A tryptophan on one of the target's strands marks the edge of this site, with an aspartate and a glutamate for neighbours. The target is an FHA domain containing protein from the TACK group, and the binder is a 118-residue nanobody. Every structure and every effect on binding here comes from a prediction model, not an experiment.

Target: MEVPRREEIYEGIHVRAEEKRARLLGPNGLTIELELGVRAFGRRDFVGYVPEEDLDYISRRHFEIKGTKEGYFIRDLGSLNGTWVNGNRIGREFVKLVNGAVIDVAEVARLRFSYESEDLGVPEI

Starting nanobody: EVQLVESGGGLVQPGGSLRLSCAASGYISSIYRTGWYRQAPGKGREFVAAIFRRGRTRYADSVKGRFTISRDNSKNTVYLQMNSLRAEDTAVYYCAAKTWGEVITRYWGQGTQVTVSS

This is the structural model for those sequences.
């Protein structure tokens, strides 16, 4: 009698490497799903998540993220109060975001960049 | 958990000076912004000045050029130097700190009275 092994059934749970979905995790439950293409971010993306008195530090067009097949890239859009990635202030040229990168927006909001599927692995037995 | 203790308030004549201190203790490594707010009788609490983790400062228009915020990291203390004081500066002054985390949390001190009177 041929009975499928249960371990072989679990081997079908492979993370598909072609799915490069990423997100920004911010204060007070802010979660932004990132897509391919270019998207600007600013003050109104933080409404309800950053205290009202701190929103004015964030420019209306503050930073920009570009999603490509090669990864995600970020640049500052000439903001008044700056954008930092892993403690380094960035300018108008795109820099690549690595998994786990910390983005500081105007020193009033901290975002974490992560790929959604990075930690899915096959259990070792 | 952050505790803030203000000191340095008092009675001063118009044109005089005071220096307020805000000593921080507890889990202070998560503080990214420390500031001063004030509340006059019958009014809401208003922003006065802030200093950020990287040293950038911000002031309310009503105090620019007269007040200076500064920090001594060795003492975990933020100062507000108040010069050219006016009657409208009379208020309870509160220190506030904001901390990073999944939830942005603000901590307040107990306040210190500043009275500008002839």
């Amino acid at each position: 009698m041929e009975v499928p092994r249960r371990e072989e059934i679990y081997e079908g749970i492979h993370v598909r490497a072609e799915e490069k979905r990423a997100r920004l995790l911010g204060p007070n439950g802010l979660t932004i799903e990132l897509e391919l293409g270019v998207r600007a971010f600013g003050r109104r993306d933080f409404v309800g998540y950053v205290p009202e008195e701190d929103l004015d530090y964030i420019s209306r067009r503050h930073f920009e993220i570009k999603g490509t097949k090669e990864g995600y890239f970020i640049r500052d859009l000439g903001s008044l109060n700056g954008t930092w990635v892993n403690g380094n202030r960035i300018g108008r040229e795109f820099v690549k975001l690595v998994n786990g990168a910390v983005i500081d927006v105007a020193e009033v909001a901290r975002l974490r960049f992560s790929y959604e599927s990075e930690d899915l692995g096959v259990p070792e037995i | 958990e952050v505790q803030l203790v203000e000191s340095g308030g008092g009675l001063v004549q118009p044109g005089g000076s005071l220096r307020l201190s805000c000593a921080a203790s507890g889990y202070i490594s998560s503080i990214y912004r420390t500031g001063w707010y004030r509340q006059a009788p019958g009014k809401g609490r208003e922003f006065v000045a802030a200093i950020f983790r990287r040293g950038r400062t911000r002031y309310a228009d009503s105090v620019k050029g007269r007040f200076t915020i500064s920090r001594d990291n060795s003492k975990n203390t933020v100062y507000l130097q108040m010069n050219s004081l006016r009657a409208e500066d009379t208020a309870v002054y509160y220190c506030a700190a904001k901390t990073w985390g999944e939830v942005i949390t603000r901590y307040w001190g107990q306040g210190t009275q500043v009275t500008v009177s002839s």

Numbering is sequential along each chain, not an antibody scheme. Each candidate makes swaps in the parent, the best nanobody so far.

In CDR1, Tyr32 rests on target Glu107 and Val108, while Arg33 forms a salt bridge with target Asp54. Does Tyr32Leu with Arg33His improve recognition? No, predicted recognition worsens. The candidate has no reliable pose, perhaps because it gives up both a ring and a dependable positive charge.

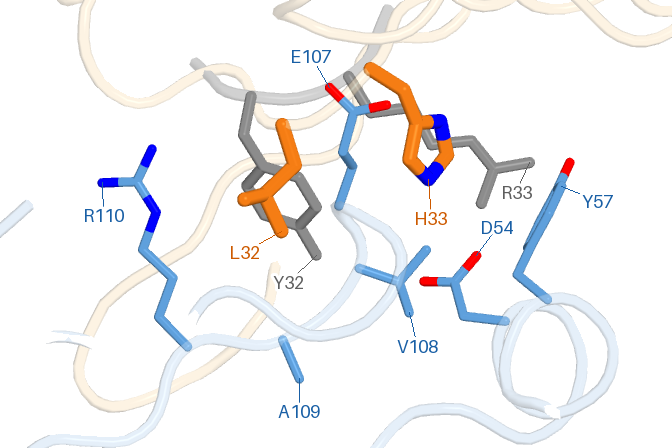
Tyr32Leu and Arg33His near target Asp54, Glu107 and Val108, with old side chains gray, new ones orange and target residues blue. Only one of the repeated predictions is pictured each time, with dashes for its possible hydrogen bonds; the text goes by what most predictions agree on, which may be fewer bonds.

Where does Arg33Gln with Arg54Lys land? Besides the Arg33 bridge, this involves CDR2's Arg54, which lies against target Trp84, bridges Asp104 and Glu107, and makes a backbone hydrogen bond to Glu107. It is predicted to be on par with the parent. Gln33 only grazes target Asp54, and Lys54 keeps everything but the Glu107 bridge, so both lost bridges seem dispensable.

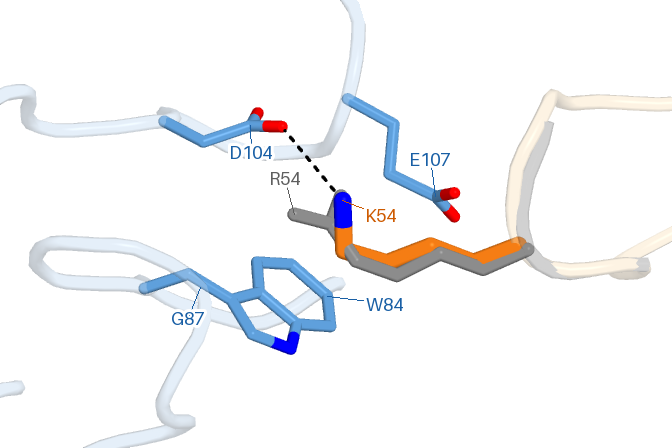
Arg54Lys beside target Trp84, Asp104 and Glu107.

CDR3's Trp100 covers target Glu107 through Arg110. What does Trp100Leu do to binding when Arg54Val also replaces the arginine on target Trp84? Predicted strength decreases, and no clear pose emerges. Valine is probably too short and nonpolar to engage target Asp104, though leucine may share the blame.

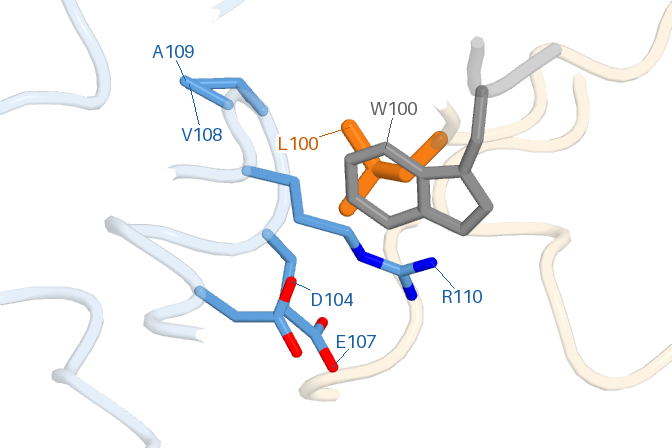
Trp100Leu beside target Glu107, Val108, Ala109 and Arg110.

Does Arg33Glu with Arg54Met, replacing the partners of target Asp54, Asp104 and Glu107, improve recognition? No, it worsens in the model, which finds no convincing placement. Trading two positive charges for a negative and a neutral side chain likely suits this acidic surface poorly.

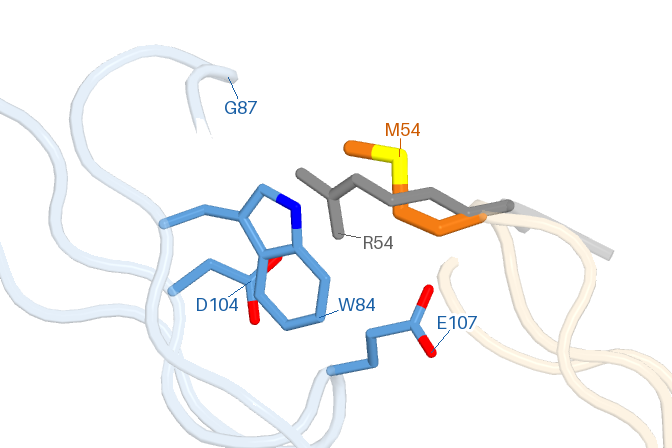
Arg54Met near target Trp84, Asp104 and Glu107.

CDR2's Arg56 hydrogen-bonds to target Asn81. Where does Arg56Tyr land when Arg33Leu also removes the bridge to target Asp54? Below the parent, by prediction, with an uncertain pose. Since glutamine is tolerated at 33, a greasy leucine beside the acid or the loss of Arg56 seems likelier to matter than the bridge itself.

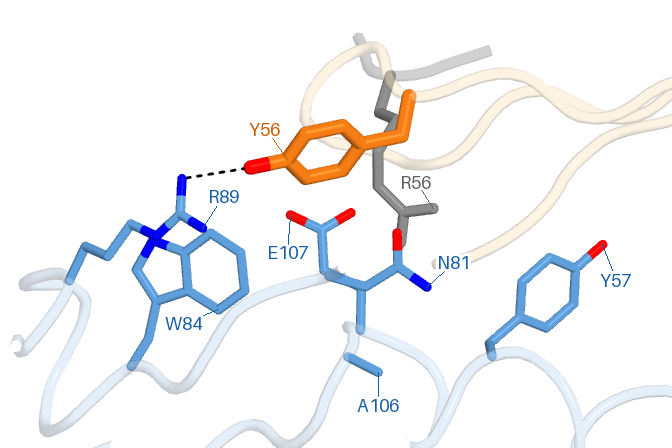
Arg56Tyr near target Asn81, Ala106 and Glu107.

CDR2's Arg58 leans on target Tyr57, and CDR3's Arg106 pairs with target Glu53. How do Arg58Lys and Arg106Pro affect binding? Computed strength is essentially unaffected. Lys58 still leans on the ring, Pro106 has no lasting contact, and binder Arg53 no longer sits near the like-charged target Arg110. The Arg106 bridge looks optional, possibly because binder Lys98 also pairs with Glu53.

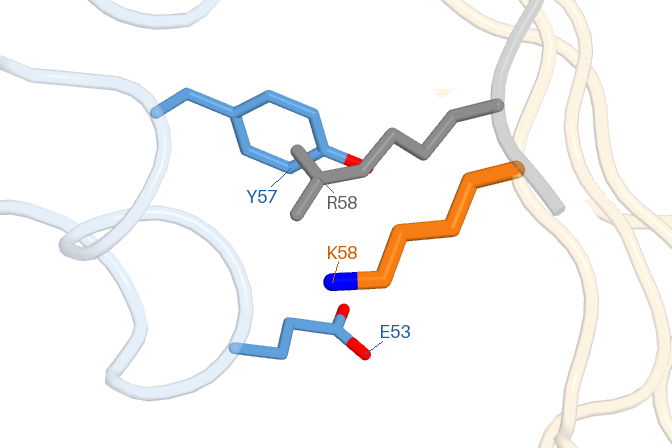
Arg58Lys near target Glu53 and Tyr57.

Does Arg56Lys with Trp100Tyr, changing the contacts with target Asn81 and the Glu107 to Arg110 stretch, improve recognition? No, modelled recognition worsens, and the nanobody has no settled position. Keeping a charge and a ring is apparently not enough, but either swap could be responsible.

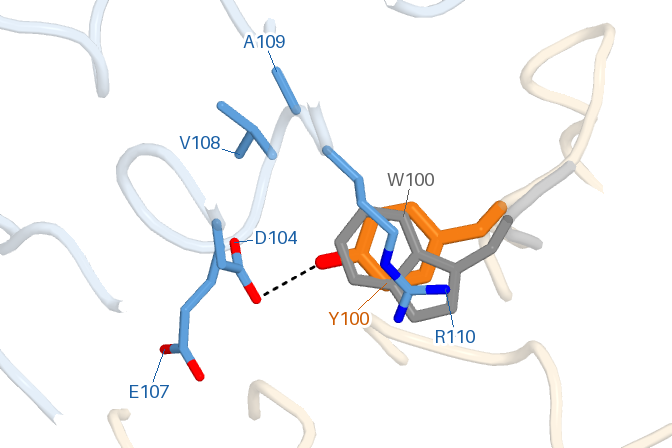
Trp100Tyr beside target Glu107, Val108 and Arg110.

In CDR2, Phe52 nestles against target Tyr57, Glu107 and Val108, and Arg53 is close to target Arg110. Where does Phe52Trp with Arg53Leu land? The prediction puts it level with the parent. Trp52 keeps Tyr57 and Glu107 but loses Val108, and Leu53 merely brushes Glu107. A larger ring seems to fit, and removing the like charge brings no evident net gain.

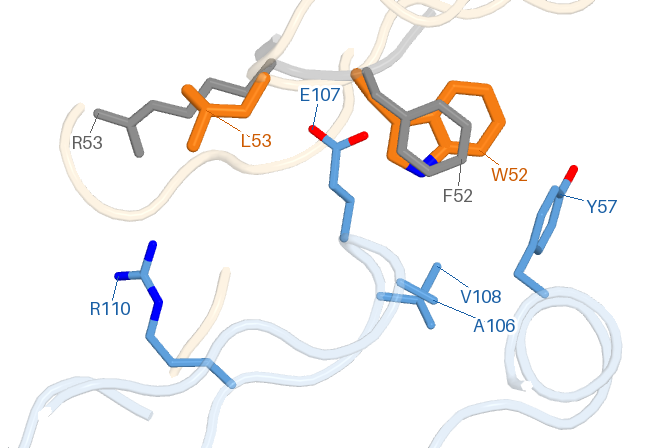
Phe52Trp and Arg53Leu near target Tyr57, Glu107, Val108 and Arg110.

CDR3's Ile104 sits against target Pro27 and Pro51. What is the impact of Ile104Gln alongside Arg56Leu, which replaces the partner of target Asn81? Expected binding strength falls, with no trustworthy pose. Both swaps plausibly mismatch their surroundings, putting an amide against prolines and a hydrocarbon where a hydrogen bond was.

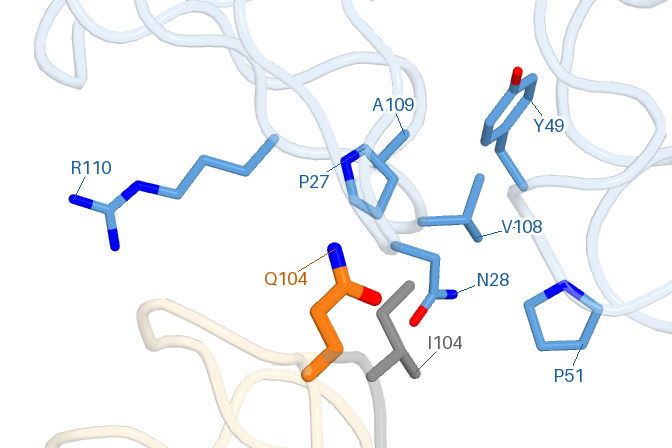
Ile104Gln near target Pro27, Asn28 and Pro51.

CDR3's Glu102 makes a backbone-to-backbone hydrogen bond with target Asn28. Does Glu102Arg improve recognition when Arg54His changes the contact with target Trp84 and its acids? No, predicted recognition declines, and the pose is unresolved. Arginine could in principle keep a backbone bond, so histidine's shorter reach is one suspect, though the charge reversal may also count.

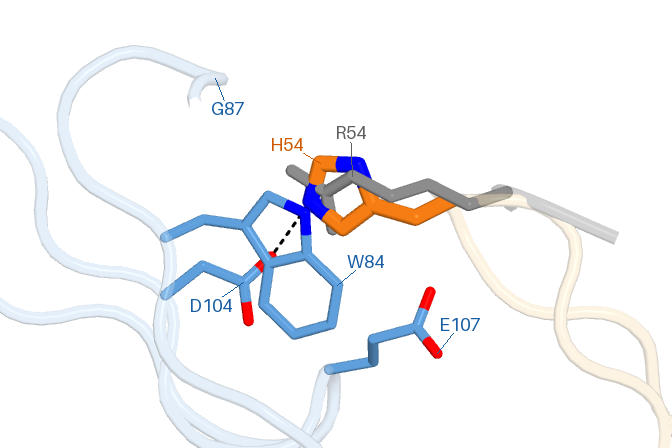
Arg54His beside target Trp84, Asp104 and Glu107.

Where does Arg54Asn with Ile104Val land, shortening the side chains on target Trp84 and on the two prolines? It is computed to fall below the parent, without a dependable pose. Asparagine may not reach target Asp104, and valine may leave a gap.

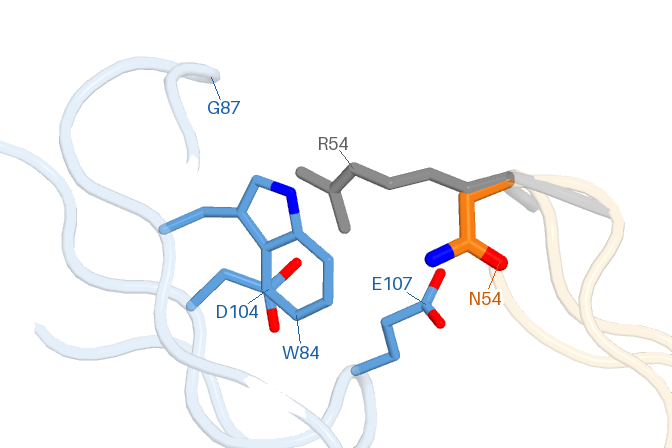
Arg54Asn, laid onto the parent's pose, near target Trp84, Asp104 and Glu107.

CDR3's Val103 only skims target Asn28, while Arg33 still bridges target Asp54. What do Val103Tyr and Arg33Lys do to binding? Predicted strength increases, and this candidate becomes the parent. Lys33 keeps the bridge, Tyr103 lies against Asn28, and binder Arg53 is no longer near target Arg110. The added packing is a plausible cause, though neither swap is tested alone.

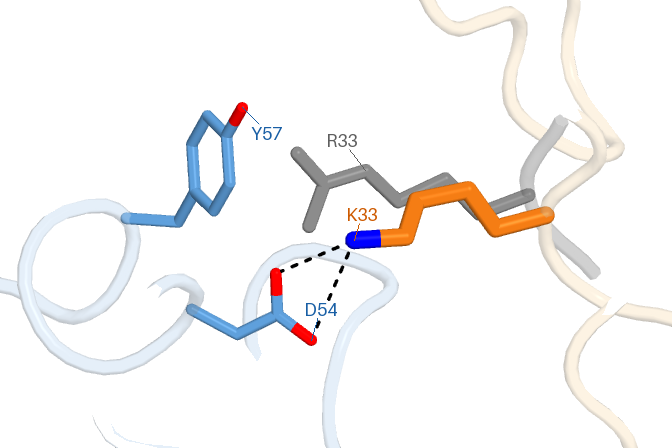
Arg33Lys beside target Asp54 and Tyr57.

Arg58 now touches target Tyr57 and hydrogen-bonds to Asn81, with Tyr103 on target Asn28. Does Arg58Ser with Tyr103Leu improve recognition? No, it is about the same in the model. Ser58 contacts and hydrogen-bonds to Tyr57, Leu103 stays on Asn28, and framework Tyr37 gains a hydrogen bond to target Glu53. Position 103 may need bulk more than a ring.

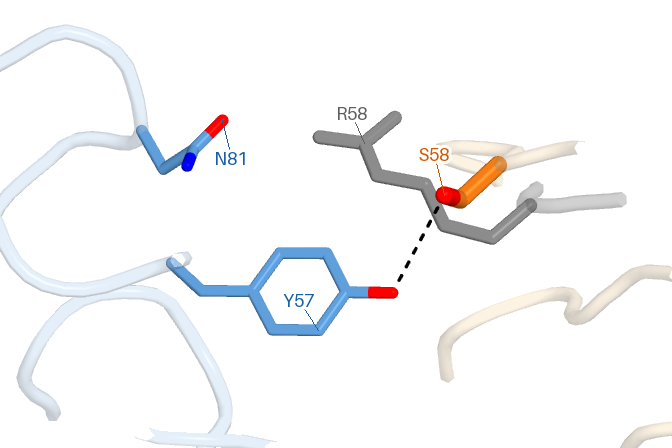
Arg58Ser near target Tyr57 and Asn81.

Phe52 rests on target Tyr57 and Glu107, and Tyr103 on target Asn28. Where does Phe52Asn with Tyr103Phe land? Far below the parent, the model predicts, and it offers no firm pose. Since leucine is tolerated at 103, losing the ring at 52 is the likelier cause.

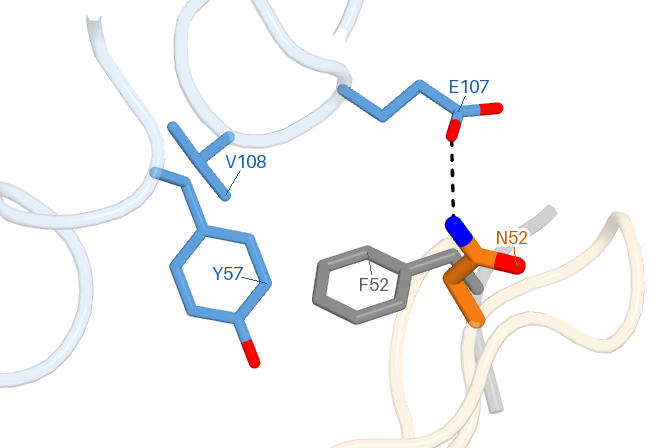
Phe52Asn near target Tyr57, Glu107 and Val108.

Arg53 hardly meets target Glu107, whereas Arg54 engages it along with Trp84 and Asp104. How do Arg53Pro and Arg54Tyr affect binding? Predicted strength barely changes. Pro53 settles on Glu107, and binder Tyr32 gains a hydrogen bond to target Asp54. Tyr54 lies across target Trp84, Gly87, Asp104 and Glu107, hydrogen-bonds to Asp104 and keeps the backbone bond. A long side chain with a donor at its tip can apparently stand in for the charge.

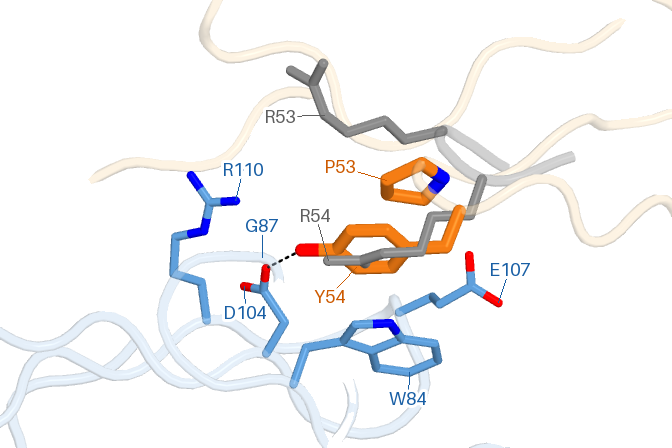
Arg54Tyr and Arg53Pro near target Trp84, Gly87, Asp104 and Glu107.

In this parent, Arg56 packs and hydrogen-bonds with target Asn81 and bridges Glu107, while Arg58 touches target Tyr57 and Asn81. Does Arg56Lys with Arg58Trp improve recognition? No, predicted recognition worsens sharply, leaving no credible pose. Lysine may be unable to serve two partners as arginine does, and tryptophan may crowd the spot.

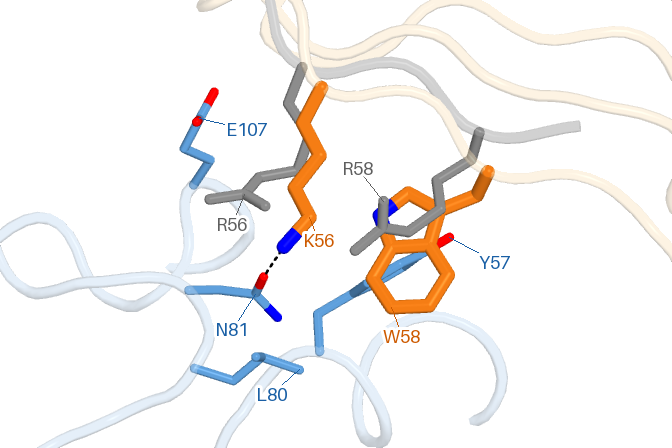
Arg56Lys and Arg58Trp near target Tyr57, Asn81 and Glu107.

Trp100 now lies on target Asp104, Glu107 and Arg110, and Arg53 just brushes Glu107. Where does Arg53Gln with Trp100Met land? Above the parent in the prediction, so both swaps carry forward. Gln53 remains marginal, while Met100 fits along target Val108, Ala109 and Arg110, with a backbone hydrogen bond to Arg110. Binder Tyr32 also gains a hydrogen bond to target Asp54. A flexible, unbranched chain may suit this strand better than leucine or a ring.

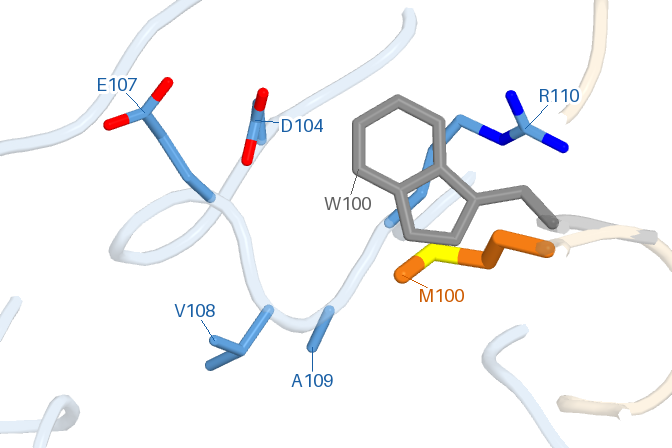
Trp100Met beside target Val108, Ala109 and Arg110.

With Arg58 against target Tyr57 and Met100 along target Val108 to Arg110, what is the impact of Arg58His and Met100Gln? Predicted binding strength increases greatly, and both are kept. His58 adds a hydrogen bond to its packing on Tyr57. Gln100 touches target Pro27 and Arg110 and hydrogen-bonds to the Arg110 backbone. These bonds may outweigh two that disappear, from binder Tyr32 to target Asp54 and from binder Arg56 to the target Asn81 backbone, but the credit cannot be divided between the swaps.

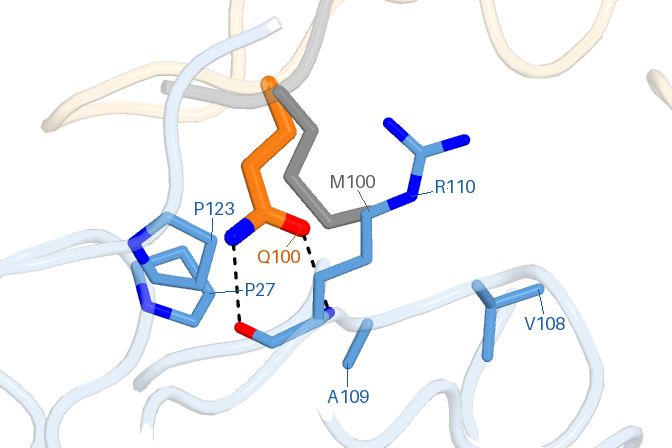
Met100Gln near target Pro27, Val108 and Arg110.

That candidate is the best overall, carrying Lys33, Gln53, His58, Gln100 and Tyr103. It is predicted to be far better than the start, although its modelled interface is only moderately confident.

Final nanobody: EVQLVESGGGLVQPGGSLRLSCAASGYISSIYKTGWYRQAPGKGREFVAAIFQRGRTHYADSVKGRFTISRDNSKNTVYLQMNSLRAEDTAVYYCAAKTQGEYITRYWGQGTQVTVSS

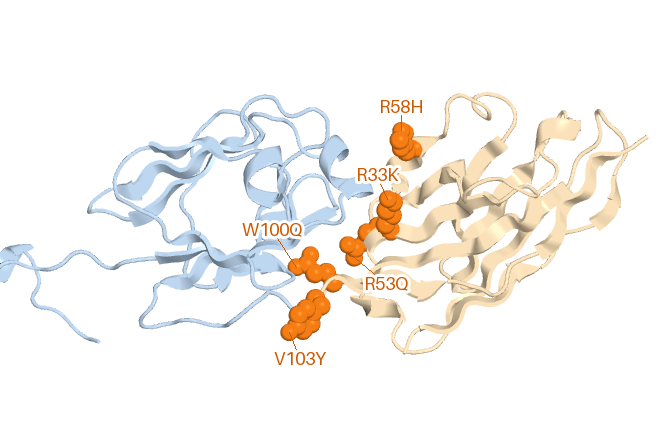
The final complex, with the target pale blue, the nanobody pale orange and side chains that differ from the start as orange spheres.

So what does this target want? Every swap comes paired with another, which makes single positions inferences, but the predictions favor a firm CDR2 core. That means an aromatic ring at 52 against target Tyr57 and Glu107, and arginine, lysine or tyrosine at 54 to cover target Trp84 and reach Asp104. It also means arginine at 56 for target Asn81 and Glu107, since every candidate replacing it fares worse.

Around that core, they favor lysine at 33 and 98 facing the acidic helix, histidine at 58 on target Tyr57, and an unbranched side chain at 100, ideally glutamine, along target Arg110. Target Asn28 takes backbone bonds from CDR3 and a bulky residue at 103, and the target's two prolines suit isoleucine at 104. Positions 53 and 106 look forgiving. The predictions argue against short or purely hydrophobic side chains at 54, losing the ring at 52, and acidic or greasy residues at 33.